# Docking a Small Helical Binder onto a Copper Chaperone

The target is CopZ, a copper chaperone from Actinomycetes; proteins of this family carry copper on a pair of cysteines, here Cys15 and Cys18. The binder is a minibinder of 87 residues built mostly from helices. Everything said below about structure or binding strength was computed, not measured at a bench, so whether any of these designs really binds remains unknown.

Target sequence: MATTTHVFRVEGMHCGSCALLIDDALEDLPGVQSTQTTVKQRRSTVELDPSQSTPEDVIRAIEELGYQASPMS

Starting binder sequence: SSEAEAERRFRAAEAEVRRMAGEKLPEEAERLLDAARDILRAAGGGFTEDSVDALDKVFFREIGGMSRADKRIMAEANATIVKRLMP

In silico complex, binder last:
Amino acid sequence: MATTTHVFRVEGMHCGSCALLIDDALEDLPGVQSTQTTVKQRRSTVELDPSQSTPEDVIRAIEELGYQASPMS
Amino acid sequence: SSEAEAERRFRAAEAEVRRMAGEKLPEEAERLLDAARDILRAAGGGFTEDSVDALDKVFFREIGGMSRADKRIMAEANATIVKRLMP
């Protein structure tokens, strides 16, 4: 099982519960092995099997919660 | 006054949280609302980043041992409170 690490810039988070909601939603995506979202650094770090979900799928999931996401790496 | 405005903002936040939860609000969410009111009053009606940090500590304490679904309800409640109470 091969995963790659993707870092996303996330805007619109104001509290720790925002980070929890994002991590919870991303862990539901197929192929996501782990997530770590930090409010103060405005980023979400995702270990992803890209054959199951794409970085664009991650961005879409974050945007569906009402935040803005873009790739950093 | 700033206290009257703060009380109005708190009541709006409380109403929105209860609407999201439907007919029943968990005791943990009630305690979160009580904490938010206390923090707001201690800050003199202003809700700052320090207020958010204080409320987040209560939030994470209250969700210990909860199911994933219940944690999500609590997280939505906390985010709503912060959104309504921050100027």

The starting design met the target with its helices 3 and 4. On the target's side, the surface ran from the loop residues His14 and Cys15 into the helical residues Gly16, Ser17, Cys18, Leu20 and Leu21, and on to the acidic Asp24 and Asp28.

From the binder's helix 3, Val52 and Asp56 packed against Cys15, and the Asp56 side chain also hydrogen-bonded to the backbone of Gly16. Phe59 lay against Ser17 and Leu20, and Phe60 against Gly16. From helix 4, Arg68 formed salt bridges with Asp24 and Asp28, Asn78 hydrogen-bonded to Ser17, and Val82 met Cys15. The backbone at Ala75 and Ala79 also hydrogen-bonded to Ser17. This design was the first baseline.

## Helix 4 near Leu21 and Ser17

The first variant was E76M, on the binder's helix 4. Bearing this substitution, the binder was predicted to bind the target with unchanged strength. Glu76 had packed against the target's Leu21, and Met76 did the same. The likely reason is that both side chains are long enough to cover that leucine, so losing the charge mattered little. The baseline stayed as it was.

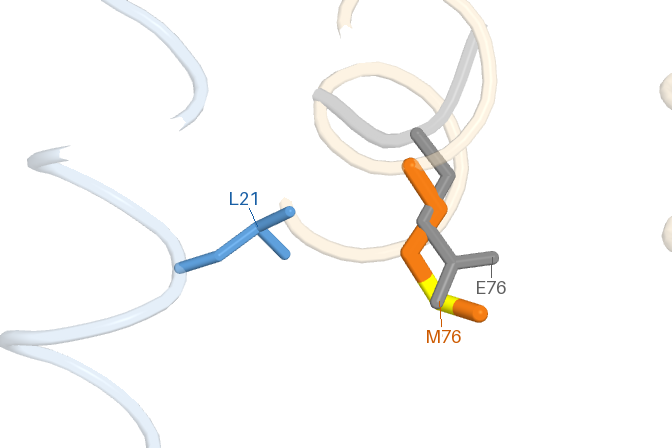
Close-up of E76M, with the old side chain gray, the new one orange and the target's Leu21 blue. Each close-up shows one of several predicted models, with close polar atoms joined by dashes; the description keeps to bonds found in a majority of the models.

Next came D56A+A79L, one substitution on helix 3 and one on helix 4. The predicted outcome, with the baseline as the point of comparison, was a loss. Asp56 had held the backbone of Gly16 through its side chain, while Ala79 had reached Ser17 through its own backbone. The model gave no trustworthy placement for the variant, so its new contacts can't be read. Alanine has no polar group to replace the aspartate's hydrogen bond, which may explain part of the loss, but the bulkier Leu79 changed at the same time. The baseline was kept.

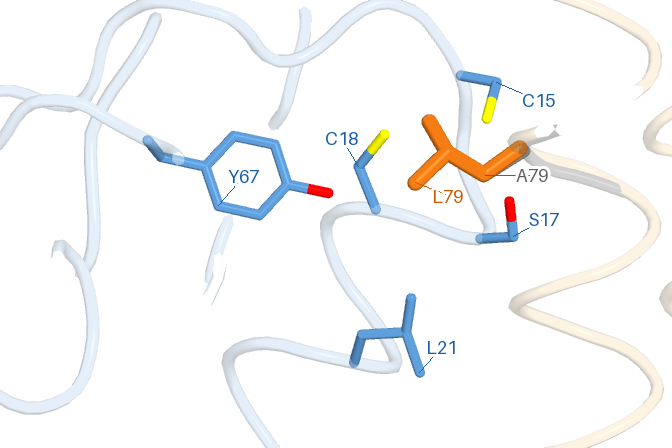
Close-up of A79L, laid onto the earlier design's pose, with the target's Cys15, Ser17, Cys18, Leu21 and Tyr67.

## The loop between helices 2 and 3

G46R placed a long, positively charged side chain in a loop of the binder. Against the target, it made for an unchanged binder, as far as the prediction could tell. Neither Gly46 nor Arg46 had a lasting contact with the target. The backbone hydrogen bonds from Ala75 and Ala79 to Ser17 did disappear from the model, yet the predicted strength held, which suggests that those two bonds were not essential. The baseline did not change.

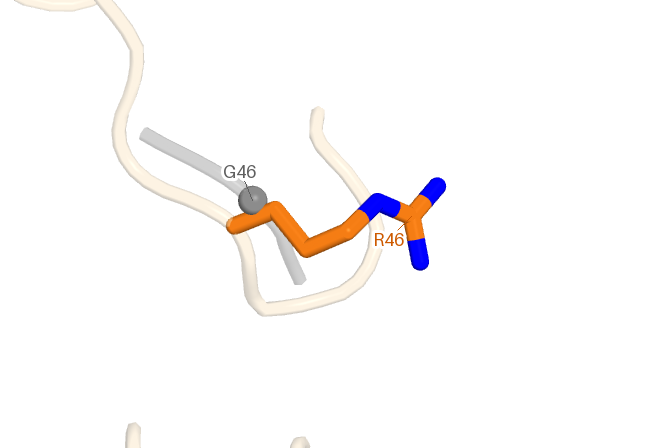
Close-up of G46R, where no target residue is close enough to be drawn.

## Helix 3 and helix 4 near Cys15 and Ser17

D53Y+I63A+V82Y altered two positions on helix 3 and one on helix 4. Carrying all three, the binder was predicted to bind the target less strongly. Asp53 had made no steady contact, Ile63 had only grazed Leu20, and Val82 had packed against Cys15. No dependable pose came out for the variant. Tyrosine is much larger than valine and may not fit where Val82 had sat beside Cys15, though the other two substitutions could share the blame. The baseline remained in place.

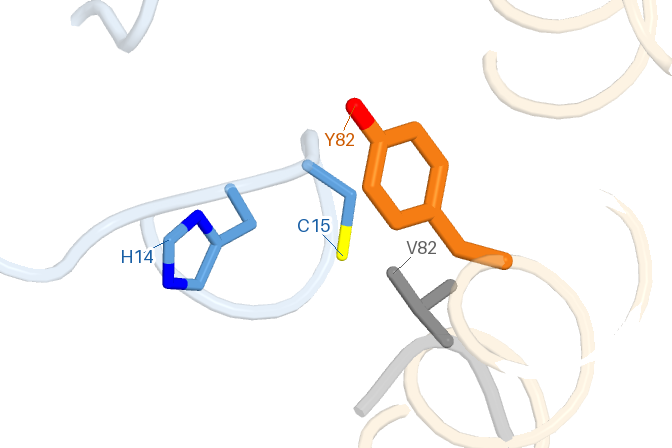
Close-up of V82Y, with the target's His14 and Cys15.

A15R+F59H paired a helix 1 position away from the target with one at the heart of helix 3's contact. The predicted result, measured against the baseline, was a loss. Ala15 had no steady contact to lose, whereas Phe59 had packed on Ser17 and Leu20. Histidine is smaller and more polar than phenylalanine, so it may cover Leu20 less well. With a new charge at position 15 and no reliable pose, however, the loss can't be pinned on either substitution. The earlier design was retained.

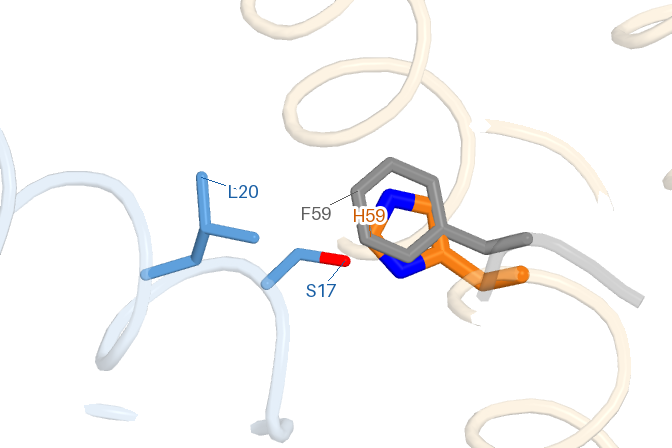
Close-up of F59H, with the target's Ser17 and Leu20.

D56P tested a single position on helix 3. Against the target, it made for a worse binder by prediction. The aspartate had packed against Cys15 while its side chain hydrogen-bonded to the backbone of Gly16. Proline's side chain has no polar group and cannot make that bond, which is the probable reason for the loss. The variant's own pose was too uncertain to show what replaced it. Because nothing else changed, this result speaks directly to position 56. The baseline was unchanged.

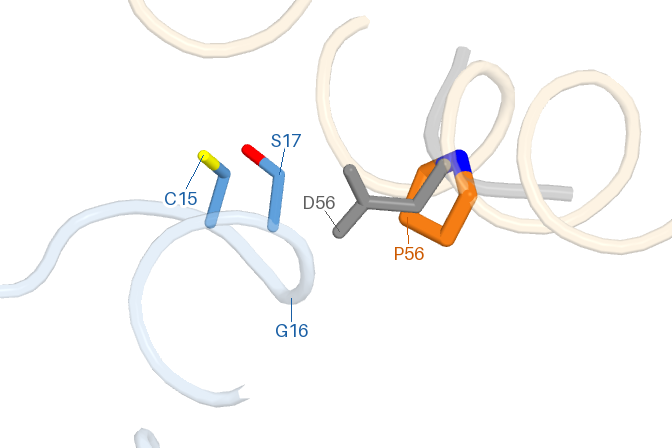
Close-up of D56P, laid onto the earlier design's pose, with the target's Cys15, Gly16 and Ser17.

## The surroundings of Ser17

F59H+N78E+A79V changed one residue on helix 3 and two neighbors on helix 4. With these substitutions, the binder was predicted to bind the target more strongly. His59 gave up the packing of Phe59 on Ser17 and Leu20 but hydrogen-bonded to Ser17. Glu78 kept the hydrogen bond to Ser17 that Asn78 had made, and also packed against Cys15. Val79 lay against Ser17, Cys18 and Leu21, where Ala79 had offered only a backbone hydrogen bond to Ser17.

Two other contacts vanished: Phe60 against Gly16, and the backbone bond from Ala75 to Ser17. Valine's larger apolar side chain plausibly helped by covering more of the target, but the three substitutions arrived together and none can claim the gain. The result does show that His59 can belong to an improved design. This variant became the new baseline.

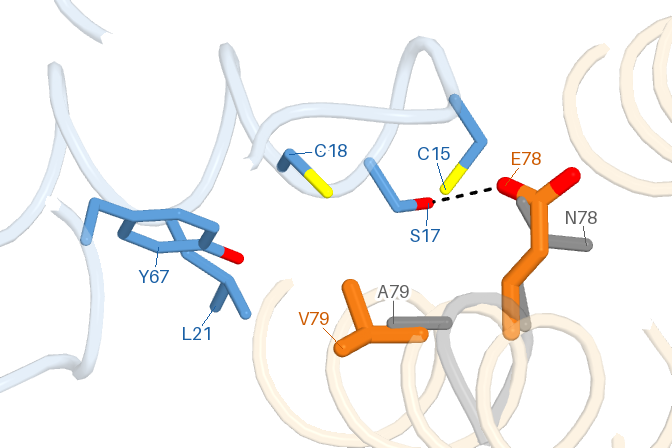
Close-up of A79V and N78E, with the target's Cys15, Ser17, Cys18, Leu21 and Tyr67.

V52A+E76I+E78S trimmed or reshaped side chains on both contacting helices. The predicted outcome, relative to the new baseline, was a large loss. Val52 had packed on Cys15, Glu76 on Leu21, and Glu78 on both Cys15 and Ser17, with a hydrogen bond to the latter. The variant's pose could not be trusted. Alanine and serine are smaller than the residues they replaced, so lost coverage around Cys15 is a reasonable inference, but the share owed to each substitution is unknown. The baseline carried on.

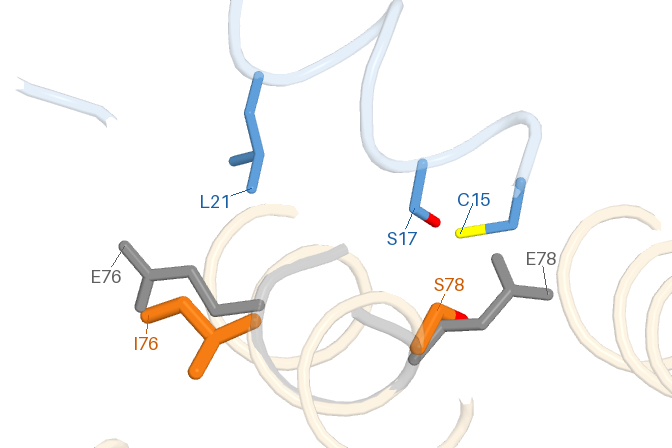
Close-up of E78S and E76I, laid onto the earlier design's pose, with the target's Cys15, Ser17 and Leu21.

R72F+V79F put two aromatic rings on helix 4. Against the target, the pair made for a far worse binder in the prediction. Arg72 had formed a salt bridge with the target's Asp24, and Val79 had nestled against Ser17, Cys18 and Leu21. Phenylalanine is uncharged and cannot pair with Asp24, which probably contributed. The extra bulk at position 79 may have mattered too, and without a confident model the two effects can't be separated. The baseline stood.

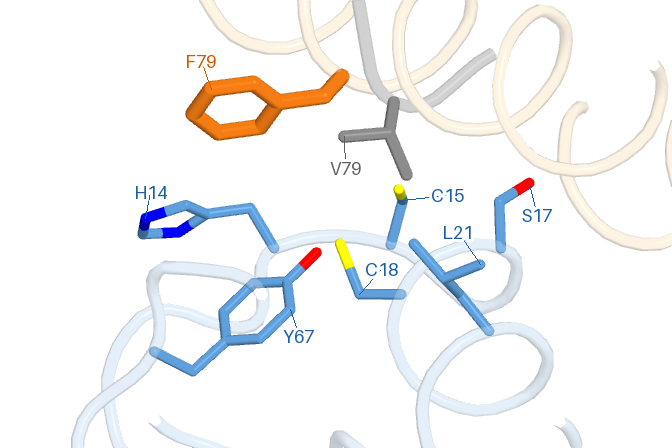
Close-up of V79F, with the target's His14, Cys15, Ser17, Cys18, Leu21 and Tyr67.

## From Glu62 to the acidic residues

E62Q, on helix 3, exchanged a negative charge for a neutral side chain of nearly the same size. The binder bearing it was predicted to bind the target more strongly. Neither Glu62 nor Gln62 had a steady contact with the target, but the binder's Phe60 now packed on both Gly16 and Leu20. Removing a negative charge may have eased repulsion from the target's acidic residues, though the contacts don't prove it. As the only substitution, E62Q earns the predicted gain itself, and it was carried into the new baseline.

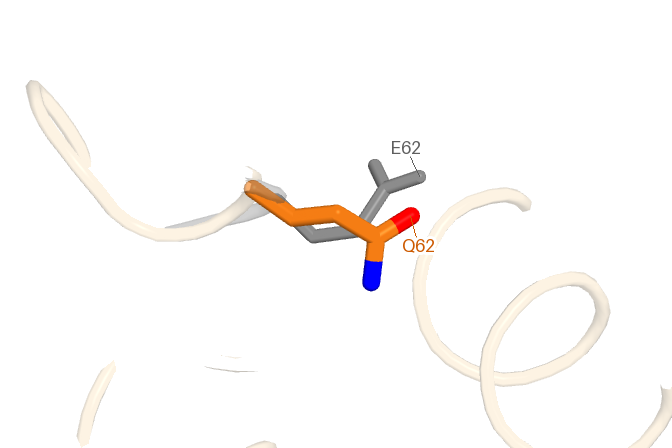
Close-up of E62Q, where no target residue is close enough to be drawn.

D56A+R68M+E78N altered polar contacts on both helices. Compared with the baseline, the predicted outcome was a loss, and a large one. Asp56 had bonded to the backbone of Gly16. Arg68 had bonded to the backbone of Asp24 and formed salt bridges with Asp24 and Asp28. Glu78 had engaged Cys15 and Ser17. Methionine has no charge to offer the two aspartates, a likely part of the problem, but the substitutions can't be ranked, and the replacement contacts were not reliably modelled. The baseline was left alone.

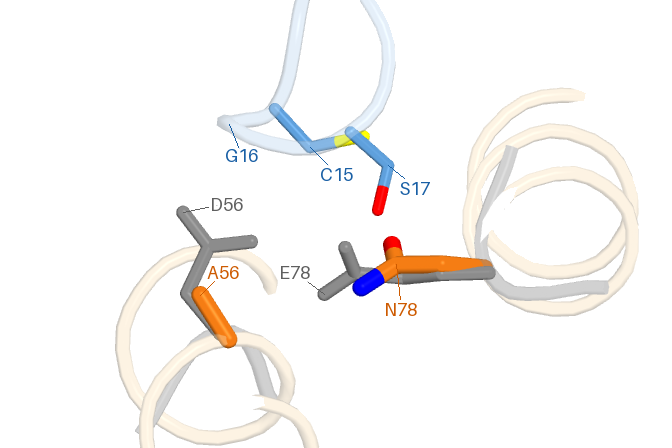
Close-up of E78N and D56A, laid onto the earlier design's pose, with the target's Cys15, Gly16 and Ser17.

## Positions away from the contact surface

S51D introduced a negative charge on helix 3. Against the target, it made for an unchanged binder, again by prediction. Neither serine nor aspartate at position 51 had a steady contact with the target, which fits the lack of effect. The baseline stayed put.

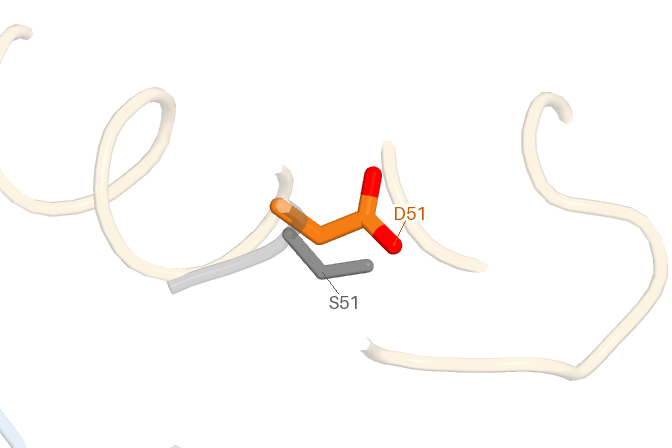
Close-up of S51D, where no target residue is close enough to be drawn.

L40V+S51D+K57E combined a helix 2 position with two on helix 3. So equipped, the binder was predicted to bind the target less strongly. None of the three positions had a steady contact before or after, so the contacts don't explain the drop. S51D had made no difference alone, which shifts suspicion toward L40V, K57E or the combination, but goes no further. The baseline was preserved.

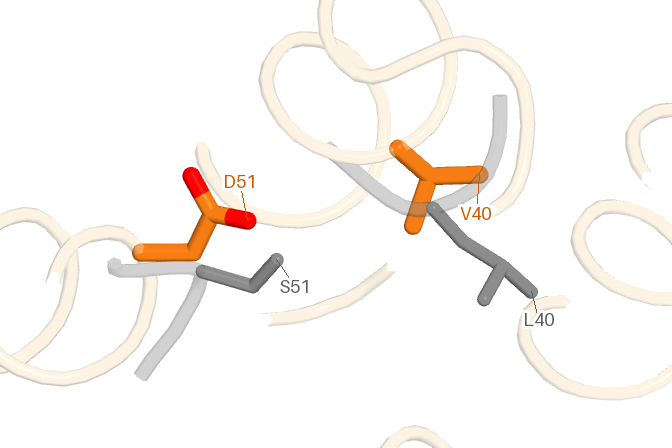
Close-up of L40V and S51D, where no target residue is close enough to be drawn.

## Contacts with Cys15, Gly16 and Asp24

D56W+R68E+R72M struck at the polar contacts of both helices. The predicted outcome, set beside the baseline, was a severe loss. The Asp56 bond to the Gly16 backbone was at stake, as were the salt bridges from Arg68 to Asp24 and Asp28 and from Arg72 to Asp24. Glutamate at position 68 would set a negative charge near the target's own negative charges, so repulsion is a sensible explanation. The other two changes may have added to it, and the variant had no dependable pose. The baseline held.

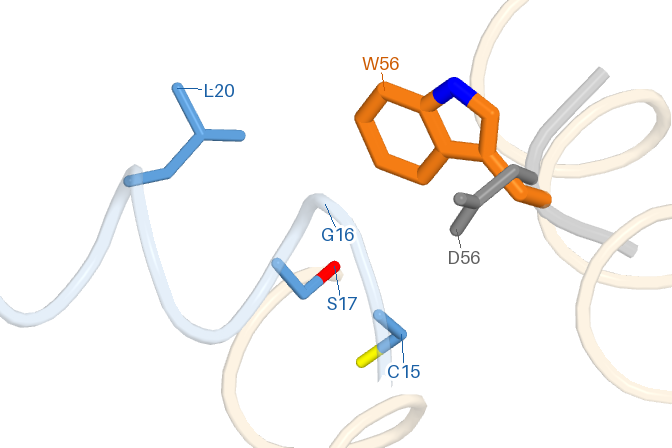
Close-up of D56W, with the target's Cys15, Gly16, Ser17 and Leu20.

V52L+K71M changed one residue on each contacting helix. Against the target, this made for a much worse binder, according to the prediction. Val52 had packed on Cys15, but Leu52 merely brushed His14. Lys71 and Met71 both touched Leu20 only lightly. Elsewhere, Phe60 lost Leu20 and Val82 lost Cys15. Leucine's larger side chain may not suit the space valine had filled, though K71M was not tested separately. The baseline was kept.

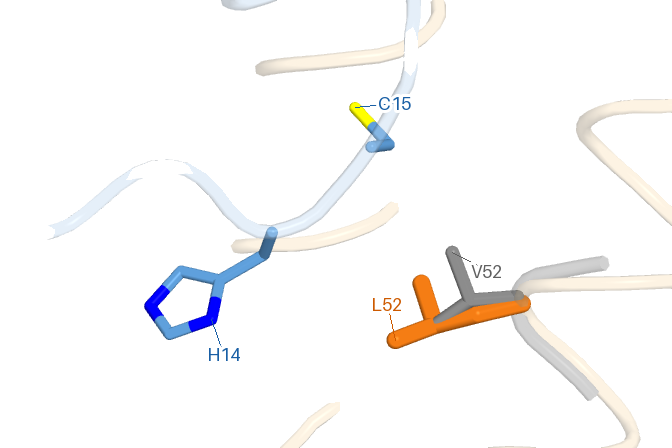
Close-up of V52L, with the target's His14 and Cys15.

A75I+V79T+M86T affected two helix 4 positions and one in the loop after it. The binder with these changes was predicted to bind the target far less strongly. Ala75 had packed on Ser17 and Leu21, while Ile75 met Ser17 and Leu20. Val79 had packed on Ser17 and Cys18, but Thr79 made only faint contact with Cys15 and Ser17. Met86 had rested on His14, and Thr86 touched nothing steadily. Glu76 also lost Leu21. Threonine is more polar than valine or methionine, so weaker apolar packing is a fair inference, without a verdict on any one substitution. The baseline persisted.

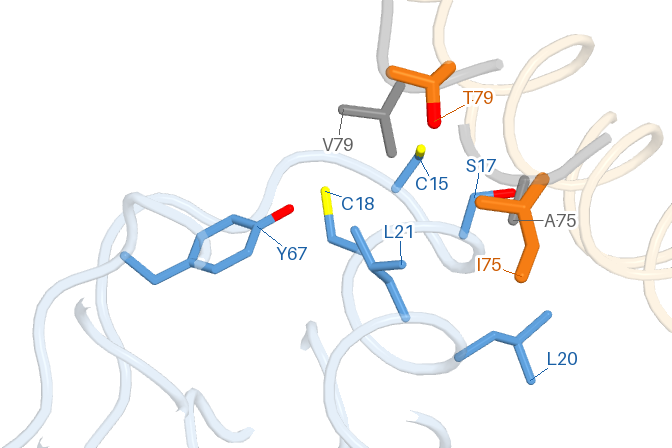
Close-up of A75I and V79T, with the target's Cys15, Ser17, Cys18, Leu20, Leu21 and Tyr67.

D56N+F60T changed two helix 3 residues. The predicted outcome, judged against the baseline, was a heavy loss. Asp56 had bonded to the Gly16 backbone and Phe60 had packed on Gly16 and Leu20, but neither Asn56 nor Thr60 held a steady contact. Val52 and Val82 also came away from Cys15. Threonine is far smaller than phenylalanine and has no aromatic ring, which probably cost packing, while the contribution of D56N remains unresolved. The baseline was not replaced.

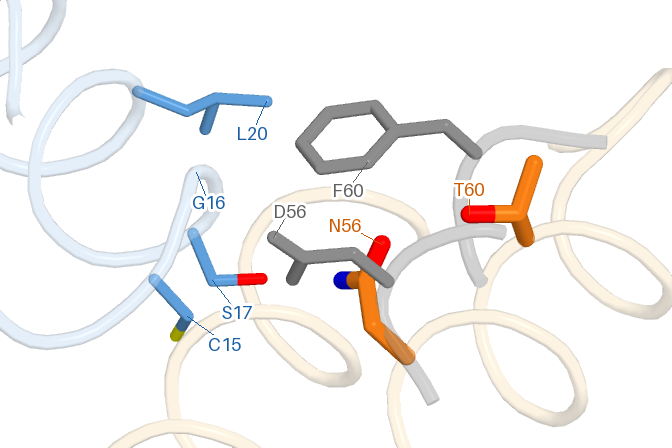
Close-up of F60T and D56N, with the target's Cys15, Gly16, Ser17 and Leu20.

## Helix 2, behind the interface

P26A+L40V altered two helix 2 positions. Against the target, the pair made for a better binder, by prediction. Neither position had a steady contact with the target before or after, so the contacts offer no explanation. The credit can't be divided, but L40V is evidently tolerable in this setting. The variant became the baseline.

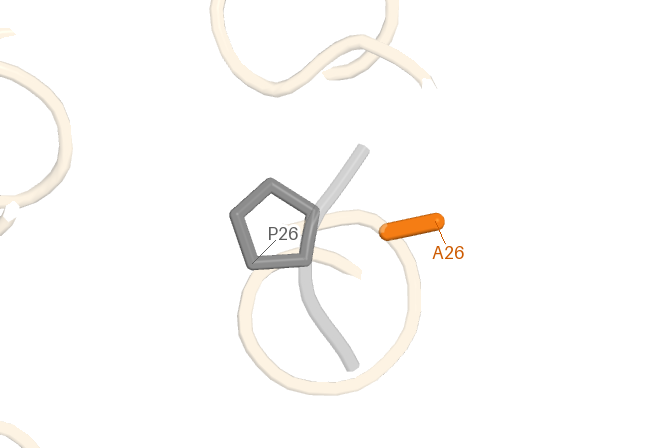
Close-up of P26A, where no target residue is close enough to be drawn.

## The design that came out on top

That last variant was the best overall, and it was predicted to bind far more strongly than the starting design. It carries P26A+L40V+F59H+E62Q+N78E+A79V, and its interface was modelled with confidence.

Final binder sequence: SSEAEAERRFRAAEAEVRRMAGEKLAEEAERLLDAARDIVRAAGGGFTEDSVDALDKVHFRQIGGMSRADKRIMAEAEVTIVKRLMP

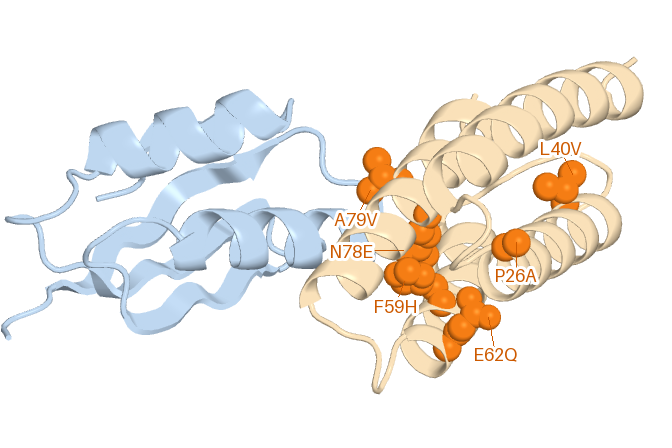
The whole final complex, with the target pale blue, the binder pale orange and the side chains that differ from the start shown as orange spheres.

## What this target wants from a binder

The predictions favor compact apolar side chains around Cys15. Valine served at binder positions 52 and 82, while alanine or leucine at 52 and tyrosine at 82 appeared only in weaker combinations. Phe60 is worth keeping for its packing on Gly16 and Leu20, although its loss was tested only alongside D56N.

Asp56 has the clearest case. Its side chain reaches the Gly16 backbone, and D56P alone was predicted to weaken binding. Alanine, asparagine and tryptophan fared no better, though always in company.

Near Ser17, the best design uses His59, Glu78 and Val79. Histidine also appeared in a losing pair, so its value seems to depend on context. At position 79, leucine, phenylalanine and threonine all featured in losing variants, which tentatively favors valine's modest, apolar shape.

The target's Asp24 and Asp28 call for positive charge, supplied by Arg68 and Arg72. Neutral or negative replacements there are best avoided, even if none was tested alone. Position 76 is more forgiving, since glutamate and methionine performed alike over Leu21.

Residues off the interface deserve attention too. E62Q helped by itself and P26A+L40V helped together, while G46R and S51D changed little. The predictions favor holding the central contacts steady and exploring these outer positions one at a time.